Biochemist: The target is a CENP-V/GFA domain-containing protein from Devosiaceae, possibly just one domain of it, and the binder is a 64-residue minibinder.

Target: MPTLSLDETANCACGAVSLRIEGPVLSMLVCSCLDCRKATGTGHSAVILMSTDAVEISGDVKGHTRKAASGSEITRNFCPECGTPLFARTARAPLLALIPAGLFDNPDWFAPRQAIFSRTHLQWDTLNEALPQYDTYRDTGGF

Starting design: DEFGRRAIRMFTEFTAKGISPEEAKRRFKKAKDDYLKENPGANAEDMKFLLSILLDQIKWLARN

Predicted structure:
Amino acid sequence: MPTLSLDETANCACGAVSLRIEGPVLSMLVCSCLDCRKATGTGHSAVILMSTDAVEISGDVKGHTRKAASGSEITRNFCPECGTPLFARTARAPLLALIPAGLFDNPDWFAPRQAIFSRTHLQWDTLNEALPQYDTYRDTGGF
Amino acid sequence: DEFGRRAIRMFTEFTAKGISPEEAKRRFKKAKDDYLKENPGANAEDMKFLLSILLDQIKWLARN
């Protein structure tokens, strides 16, 4: 199977915003960095990476921009009516959308390839031990 | 972001054709090097970051 592609609709909790997602999944990961822990209110983020061209938004979103641990700006978009996190964009890779796996009703296809920032992982936050673990960011693969 | 769009198109083609991770890496690297020659102001580190994400996904798909 050469590719994992989605054809899904995801909604915020109140239904005011929906995302239509159609296209290949470019990556799946979990991140335990402090910024991700604060952004999610739990021990880690769990996201898929999609091309922004694969994501169509219906409804009004609000964004908040801050500097991530990498030093690059990240904008986290959420529903202004119910606060549901919807997707994030980073200035480092502006064509990518980071979409919470938990935004989907039935994300059985979610199979994160890696866990990043494992060194800030919390004892009570059990992750799949078989995942490739990285202390901080992944490397650039020899490019 | 012209390079990023090209890289994602290359990713789609490579996965559809079953291009090996080794060949995908070669083609990604050549595309990056060629783009930097014509666009010396481009952010090489951001280009490398995107390519590493795409190559890692190709490696995962090749194993599964």
């Amino acid at each position: 199977m050469p590719t994992l592609s989605l054809d899904e609709t995801a909604n915020c909790a109140c239904g005011a915003v929906s995302l239509r997602i159609e296209g290949p999944v470019l990556s799946m990961l979990v991140c335990s960095c402090l910024d991700c822990r604060k952004a999610t209110g739990t021990g880690h983020s769990a996201v898929i990476l999609m091309s922004t061209d694969a994501v169509e938004i219906s409804g009004d979103v609000k964004g908040h921009t801050r500097k991530a641990a990498s030093g690059s700006e990240i904008t986290r978009n959420f529903c202004p009516e119910c606060g549901t996190p919807l997707f994030a964009r980073t200035a480092r890779a502006p064509l990518l959308a980071l979409i919470p796996a938990g935004l989907f009703d039935n994300p059985d296809w979610f199979a994160p390839r890696q866990a990043i920032f494992s060194r800030t992982h919390l004892q009570w936050d059990t992750l799949n031990e078989a995942l490739p673990q990285y202390d901080t960011y992944r490397d650039t693969g020899g490019f | 972001d012209e390079f990023g769009r090209r890289a994602i198109r290359m990713f789609t083609e490579f996965t559809a054709k079953g291009i090996s991770p080794e060949e995908a890496k070669r083609r990604f690297k050549k595309a990056k090097d060629d783009y930097l020659k014509e666009n010396p102001g481009a952010n090489a580190e951001d280009m490398k970051f995107l390519l590493s994400i795409l190559l890692d996904q190709i490696k995962w798909l090749a194993r599964n």

How does the binder sit?

Structural biologist: It has three helices. Helix 1 lies against target L26 and L95, and helix 2 meets the target's terminal F143. Helix 3 runs across the surface, touching target R92, L96, R138, L26 and R113. Nothing here is measured in a lab: the structures and the effect of every swap are computer predictions. Each step is compared with the reference, the best design so far.

Biochemist: The first step is D1→K + F49→W. Binder D1 rests on target L95, and F49 on target R92 and A93.

Structural biologist: The pair is computed to be unfavorable. W49 adds target L96, but K1 only grazes the target and binder I8 loses target L95. A loosened helix 1 may outweigh the larger ring's gain.

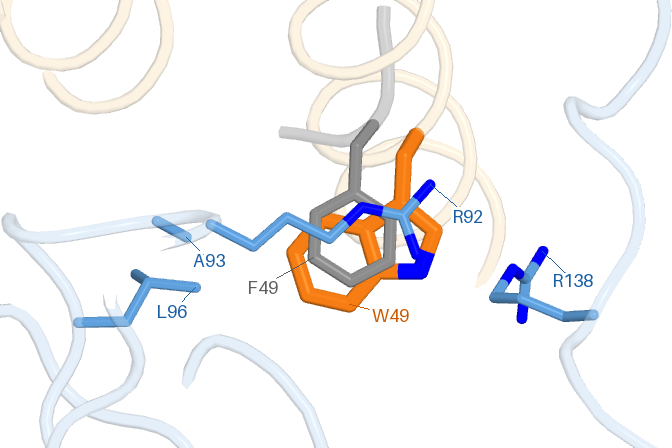
F49→W near target R92, A93 and L96, with the old side chain gray, the new one orange and target residues blue. In every panel, a dashed line is a polar contact in that particular model; the text goes by what most predictions agree on, which may be fewer bonds.

Biochemist: What about I19→T + D56→N? Loop residue I19 has no steady contact, while D56 forms a salt bridge with target R138.

Structural biologist: That is computed to be favorable and becomes the reference. Neither new residue holds a steady contact and the salt bridge is gone, so the contacts don't explain the gain.

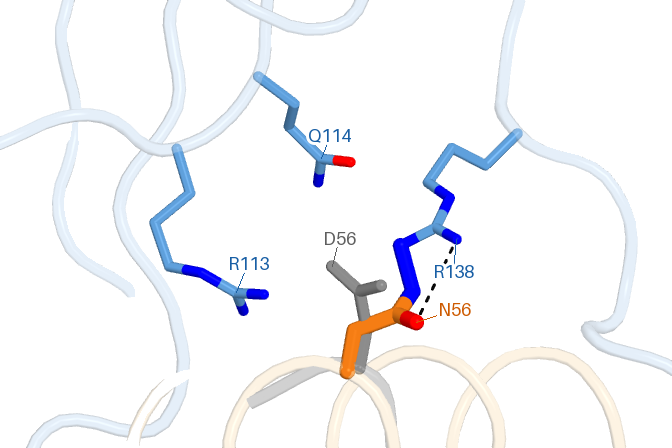
D56→N with target R113, Q114 and R138.

Biochemist: F28→Y adds a hydroxyl to a helix 2 ring that leans on target F143.

Structural biologist: It is computed to be neutral, so the reference stays. Y28 lets go of F143, suggesting that this contact contributes little.

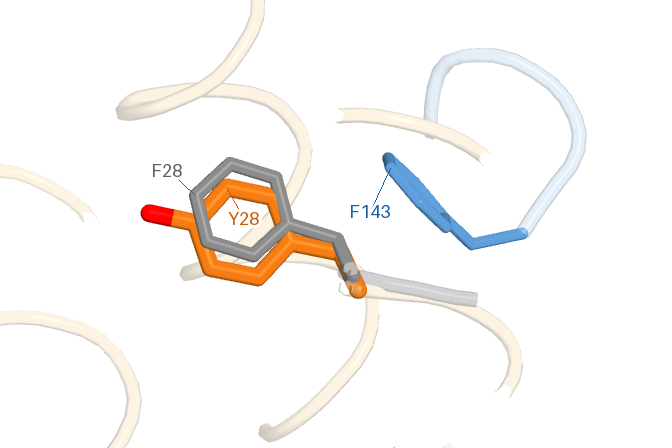
F28→Y beside target F143.

Biochemist: Next is T12→V + W60→Y. T12 brushes target P24, and W60 covers target P2 and R113.

Structural biologist: The result is computed to be favorable, and both carry forward. V12 settles on P24 and Y60 keeps R113, while binder F11 and T15 reach target T3 and P2. Nonpolar valine plausibly suits the proline ring, though neither swap is isolated.

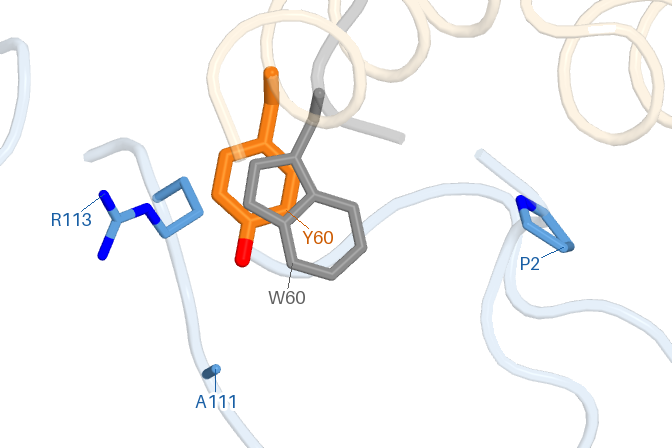
W60→Y with target P2, A111 and R113.

Biochemist: And I8→L + F11→Y + T15→N + I53→F? In helix 1, I8 touches target L26 and L95, F11 target T3 and L26, and T15 target P2. I53 meets target L49.

Structural biologist: These are computed to be strongly unfavorable. Y11 hydrogen-bonds to the L26 backbone, and L8 and F53 both reach target L96. But binder L50 loses L96 and binder L54 loses L26, so the new side chains may displace well-fitted packing.

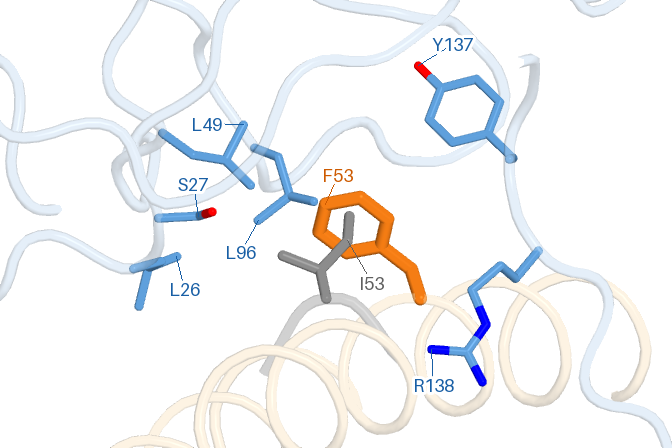
I53→F among target L26, L49 and L96.

Biochemist: In A16→K + S52→G, A16 just grazes target P2, and S52 sits against target T140.

Structural biologist: The effect is computed to be negligible, and neither is kept. K16 still grazes P2, and G52 only skims T140. Both positions seem tolerant here.

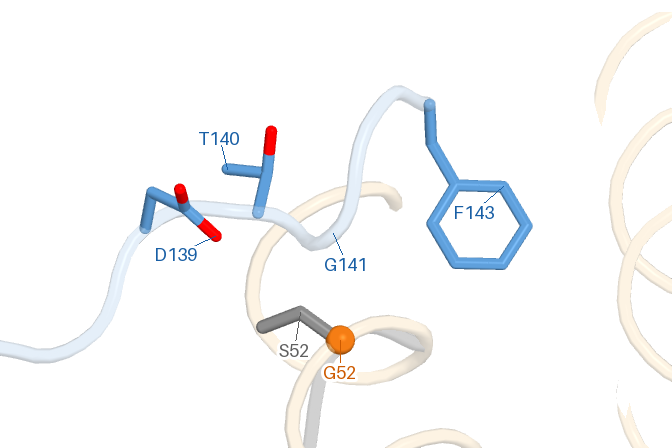
S52→G near target T140 and F143.

Biochemist: Now I8→L + F11→S + A16→V + F49→Q. I8 and F11 share target L26, A16 is near target P2, and F49 lies on target R92 and A93.

Structural biologist: The set is computed to be very unfavorable, and the model cannot place the binder reliably. Trading two aromatic rings for polar groups probably removes too much hydrophobic surface.

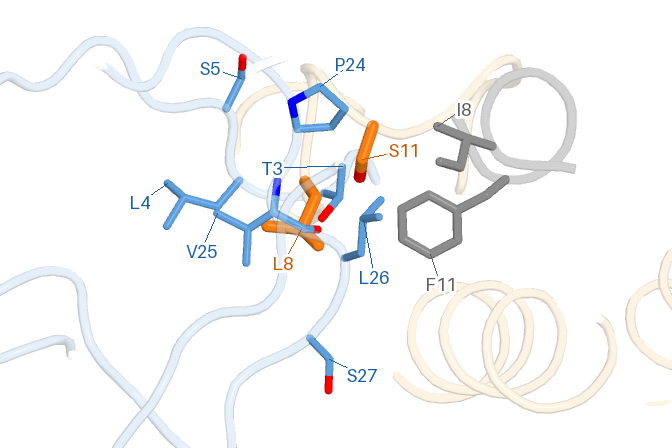
I8→L + F11→S, laid onto the earlier design's pose, near target T3, P24 and L26.

Biochemist: How does G4→Y + I8→S fare? G4 lies close to target L95, and I8 spans target L26 and L95.

Structural biologist: It is computed to be highly unfavorable, with no dependable binding arrangement. Serine cannot cover two leucines, and tyrosine may be too large for glycine's space. Either could be responsible.

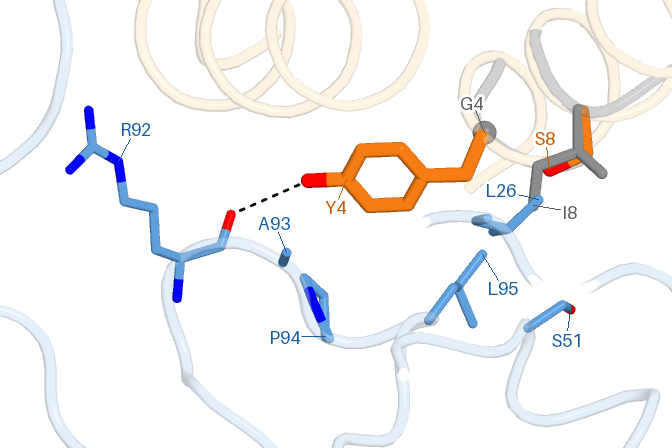
G4→Y + I8→S near target L26, P94 and L95.

Biochemist: L61→N changes a helix 3 residue that rests on target T3.

Structural biologist: This swap is computed to be unfavorable. N61 merely brushes target M1, and binder T15 loses target P2. Leucine's nonpolar bulk likely helps seat the target's N-terminal segment.

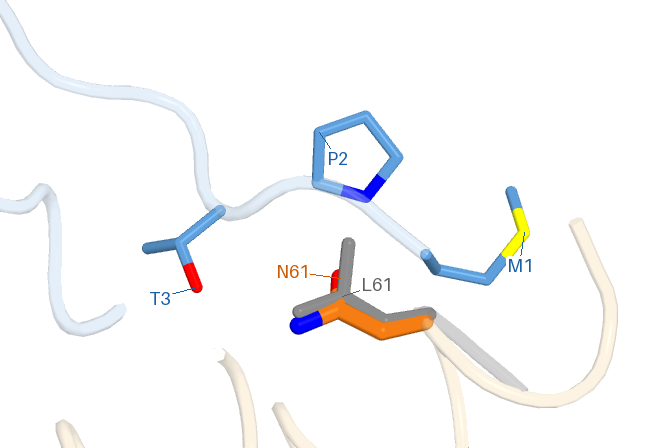
L61→N with target M1, P2 and T3.

Biochemist: Then comes A16→M + K29→Q + L54→A + L55→S. A16 grazes target P2, K29 and L55 touch target F143, and L54 touches target L26.

Structural biologist: Together they are computed to be strongly unfavorable, leaving the binder's position uncertain. Shrinking neighboring leucines could weaken both hydrophobic patches, and perhaps the helical bundle too.

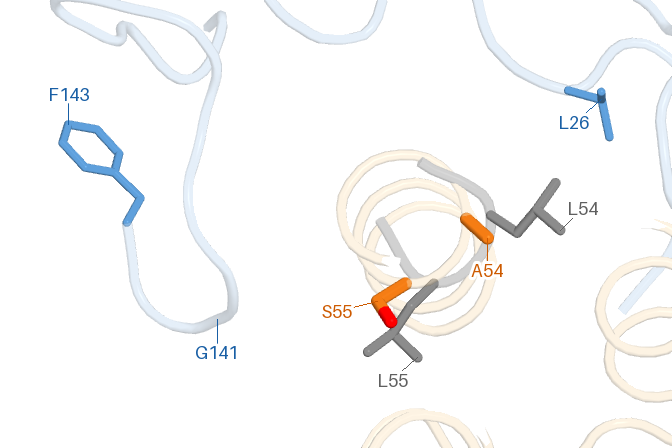
L55→S + L54→A near target L26 and F143.

Biochemist: What of D1→S + G4→A + A16→E + A44→V? D1 and G4 skim target L95, A16 skims target P2, and A44 has no steady contact.

Structural biologist: This step is computed to be unfavorable. A4 gains packing on L95, but binder I53 loses target L49. No swap clearly accounts for that.

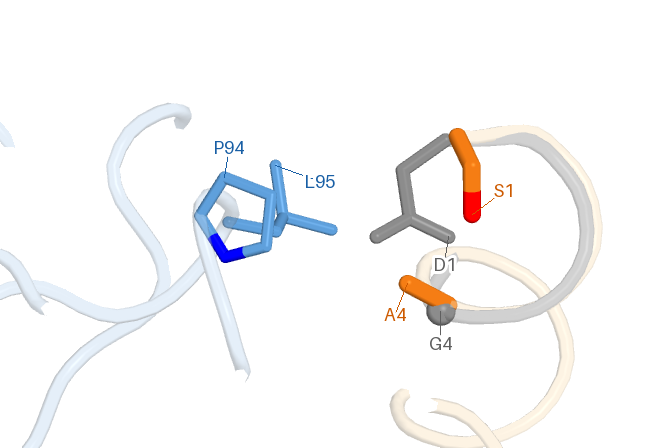
D1→S + G4→A beside target P94 and L95.

Biochemist: Q57→S shortens a helix 3 side chain lying against target L26.

Structural biologist: It is computed to be favorable, giving a new reference. S57 hydrogen-bonds to the L26 backbone and to target R113, and touches target S27. A short hydroxyl side chain seems to reach these polar partners without crowding the strand.

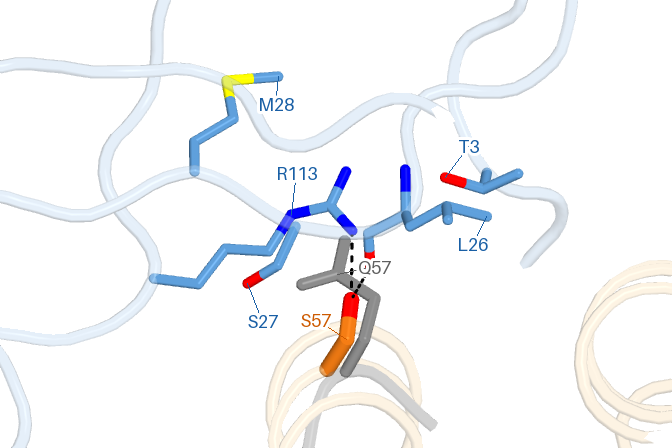
Q57→S with target L26, S27 and R113.

Biochemist: Consider A16→P + L51→V + L54→F + L55→Q. A16 borders target P2, L51 and L55 contact target F143, and L54 sits by target L26.

Structural biologist: The outcome is computed to be very unfavorable, and no trustworthy complex emerges. Proline may disrupt helix 1, while the other swaps reshape helix 3's hydrophobic face.

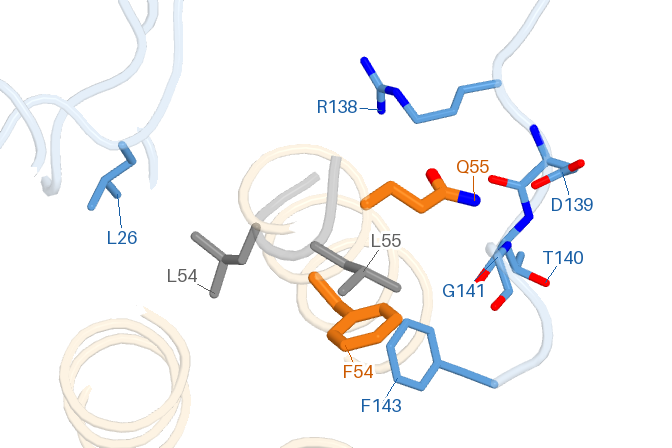
L55→Q + L54→F, laid onto the earlier design's pose, near target L26 and F143.

Biochemist: And D46→P + L51→M + S57→R + L61→A? D46 meets target R92 and L51 target F143. S57 bonds to target L26 and R113, and L61 touches target M1, T3 and R113.

Structural biologist: That combination is computed to be markedly unfavorable. M51 keeps F143, but P46 loosens from R92, R57 loses the hydrogen bonds and A61 loses steady contact. Arginine is probably too long there, and its charge may repel R113.

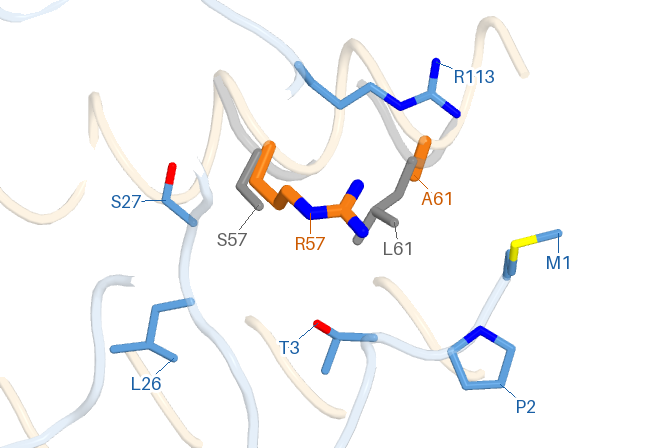
S57→R + L61→A with target T3, L26 and R113.

Biochemist: Next, I8→V + F28→L + L51→Y + L61→M. I8 covers target L26 and L95, F28 and L51 flank target F143, and L61 meets the target's N-terminus and R113.

Structural biologist: They are computed to be strongly unfavorable. The binder shifts, L28 and Y51 lose F143, and V8 and M61 make only glancing contacts. All four retain hydrophobic bulk, so shape apparently matters too.

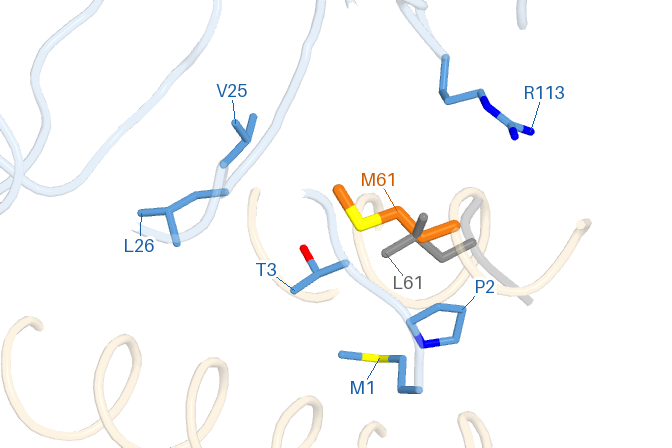
L61→M near target M1, T3 and L26.

Biochemist: What happens with I8→T + K25→Q + K29→R + L55→G? I8 lies on target L26 and L95, and the others on target F143. K25 also hydrogen-bonds to the target's G141 backbone.

Structural biologist: The change is computed to be highly unfavorable. Q25 keeps that bond and R29 bonds to the target's G142 backbone, but T8 loses its grip and G55 makes no steady contact. The polar bonds apparently cannot replace the hydrophobic packing.

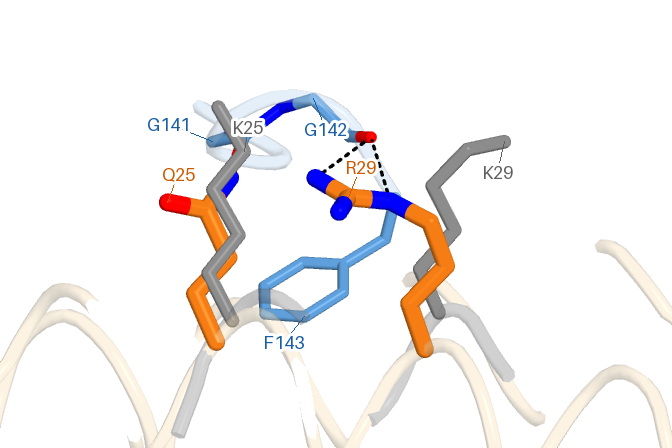
K25→Q + K29→R with target G141, G142 and F143.

Biochemist: Take K32→E + D34→E + K59→E + Y60→W. K32 touches target F143 and Y60 target R113, while D34 and K59 lack steady contacts.

Structural biologist: All four join the reference, as the set is computed to be favorable. E59 forms a salt bridge with target R138, and binder S52 hydrogen-bonds to the same arginine. W60 covers target A111 and R113, while E32 eases off F143. Charge pairing and the broader ring may both help.

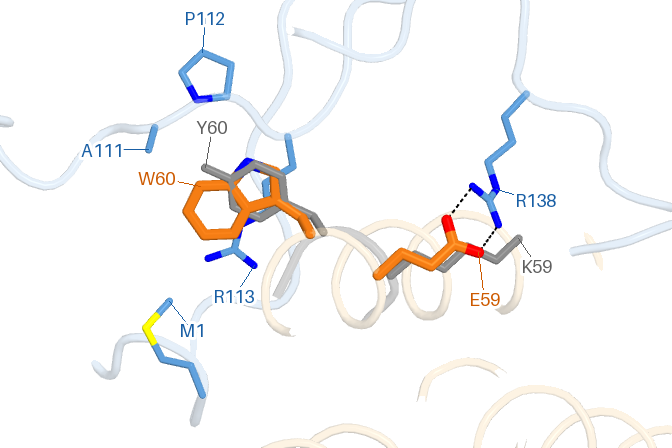
Y60→W + K59→E with target A111, R113 and R138.

Biochemist: And K25→N + F28→L? K25 now hydrogen-bonds to the target's G142 backbone, and F28 has no steady contact.

Structural biologist: This pair is computed to be unfavorable. Neither new residue holds the target, and binder S52 loses target R138 and F143. Asparagine is probably too short to reach the target's tail.

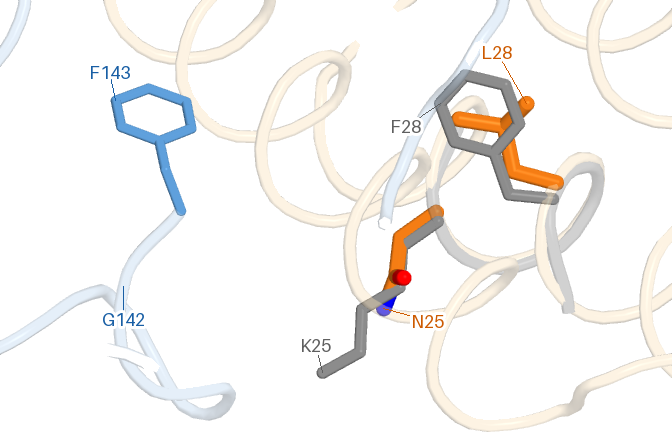
K25→N + F28→L near target G142 and F143.

Biochemist: E59→I replaces the salt-bridge partner of target R138.

Structural biologist: On its own, it is computed to be unfavorable. I59 hardly touches R138, and binder S52 loses its hydrogen bond there. The carboxylate likely holds that arginine in place.

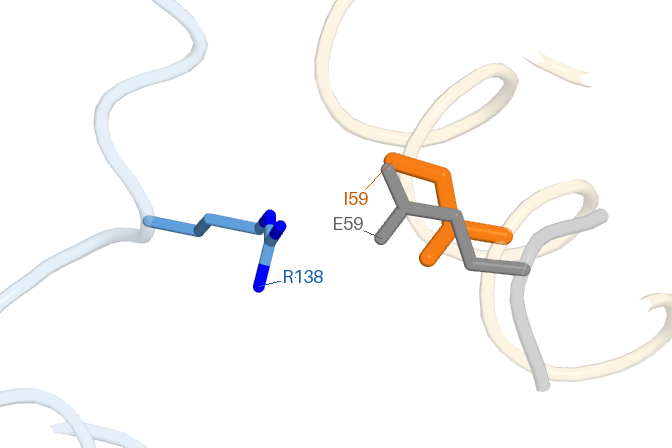
E59→I beside target R138.

Biochemist: Which design comes out best?

Structural biologist: The reference that gained E59. It carries T12→V + I19→T + K32→E + D34→E + D56→N + Q57→S + K59→E, with tryptophan restored at 60. It is computed to be far more favorable than the start, with a confidently predicted interface, though real binding is unknown.

Final design: DEFGRRAIRMFVEFTAKGTSPEEAKRRFKKAEDEYLKENPGANAEDMKFLLSILLNSIEWLARN

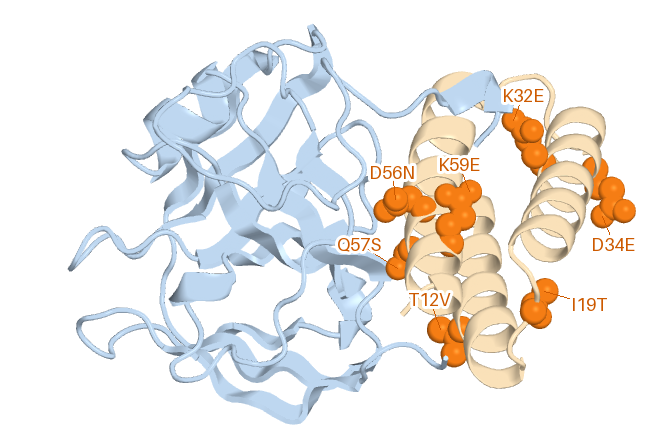
The final complex, target pale blue and binder pale orange, with side chains that differ from the start as orange spheres.

Biochemist: So what does this target want?

Structural biologist: The predictions favor well-fitted hydrophobic side chains: binder I8 and F11 on target L26, V12 on target P24, F49 on target R92 and A93, L51 and L55 on target F143, and L61 on target T3. Position 60 takes an aromatic ring against target R113. Most of this evidence comes from combined swaps.

Among polar groups, they favor a small hydroxyl at 57 and an acid at 59, both supported by single swaps. They also favor a long side chain at 25 to reach the target's tail, and neutral N56, which in the final model hydrogen-bonds to target Q114 and the R113 backbone.

They argue against polar residues at 8, 55 and 61, a bulky cation at 57, and reshaping several hydrophobic contacts at once, even when that adds hydrogen bonds.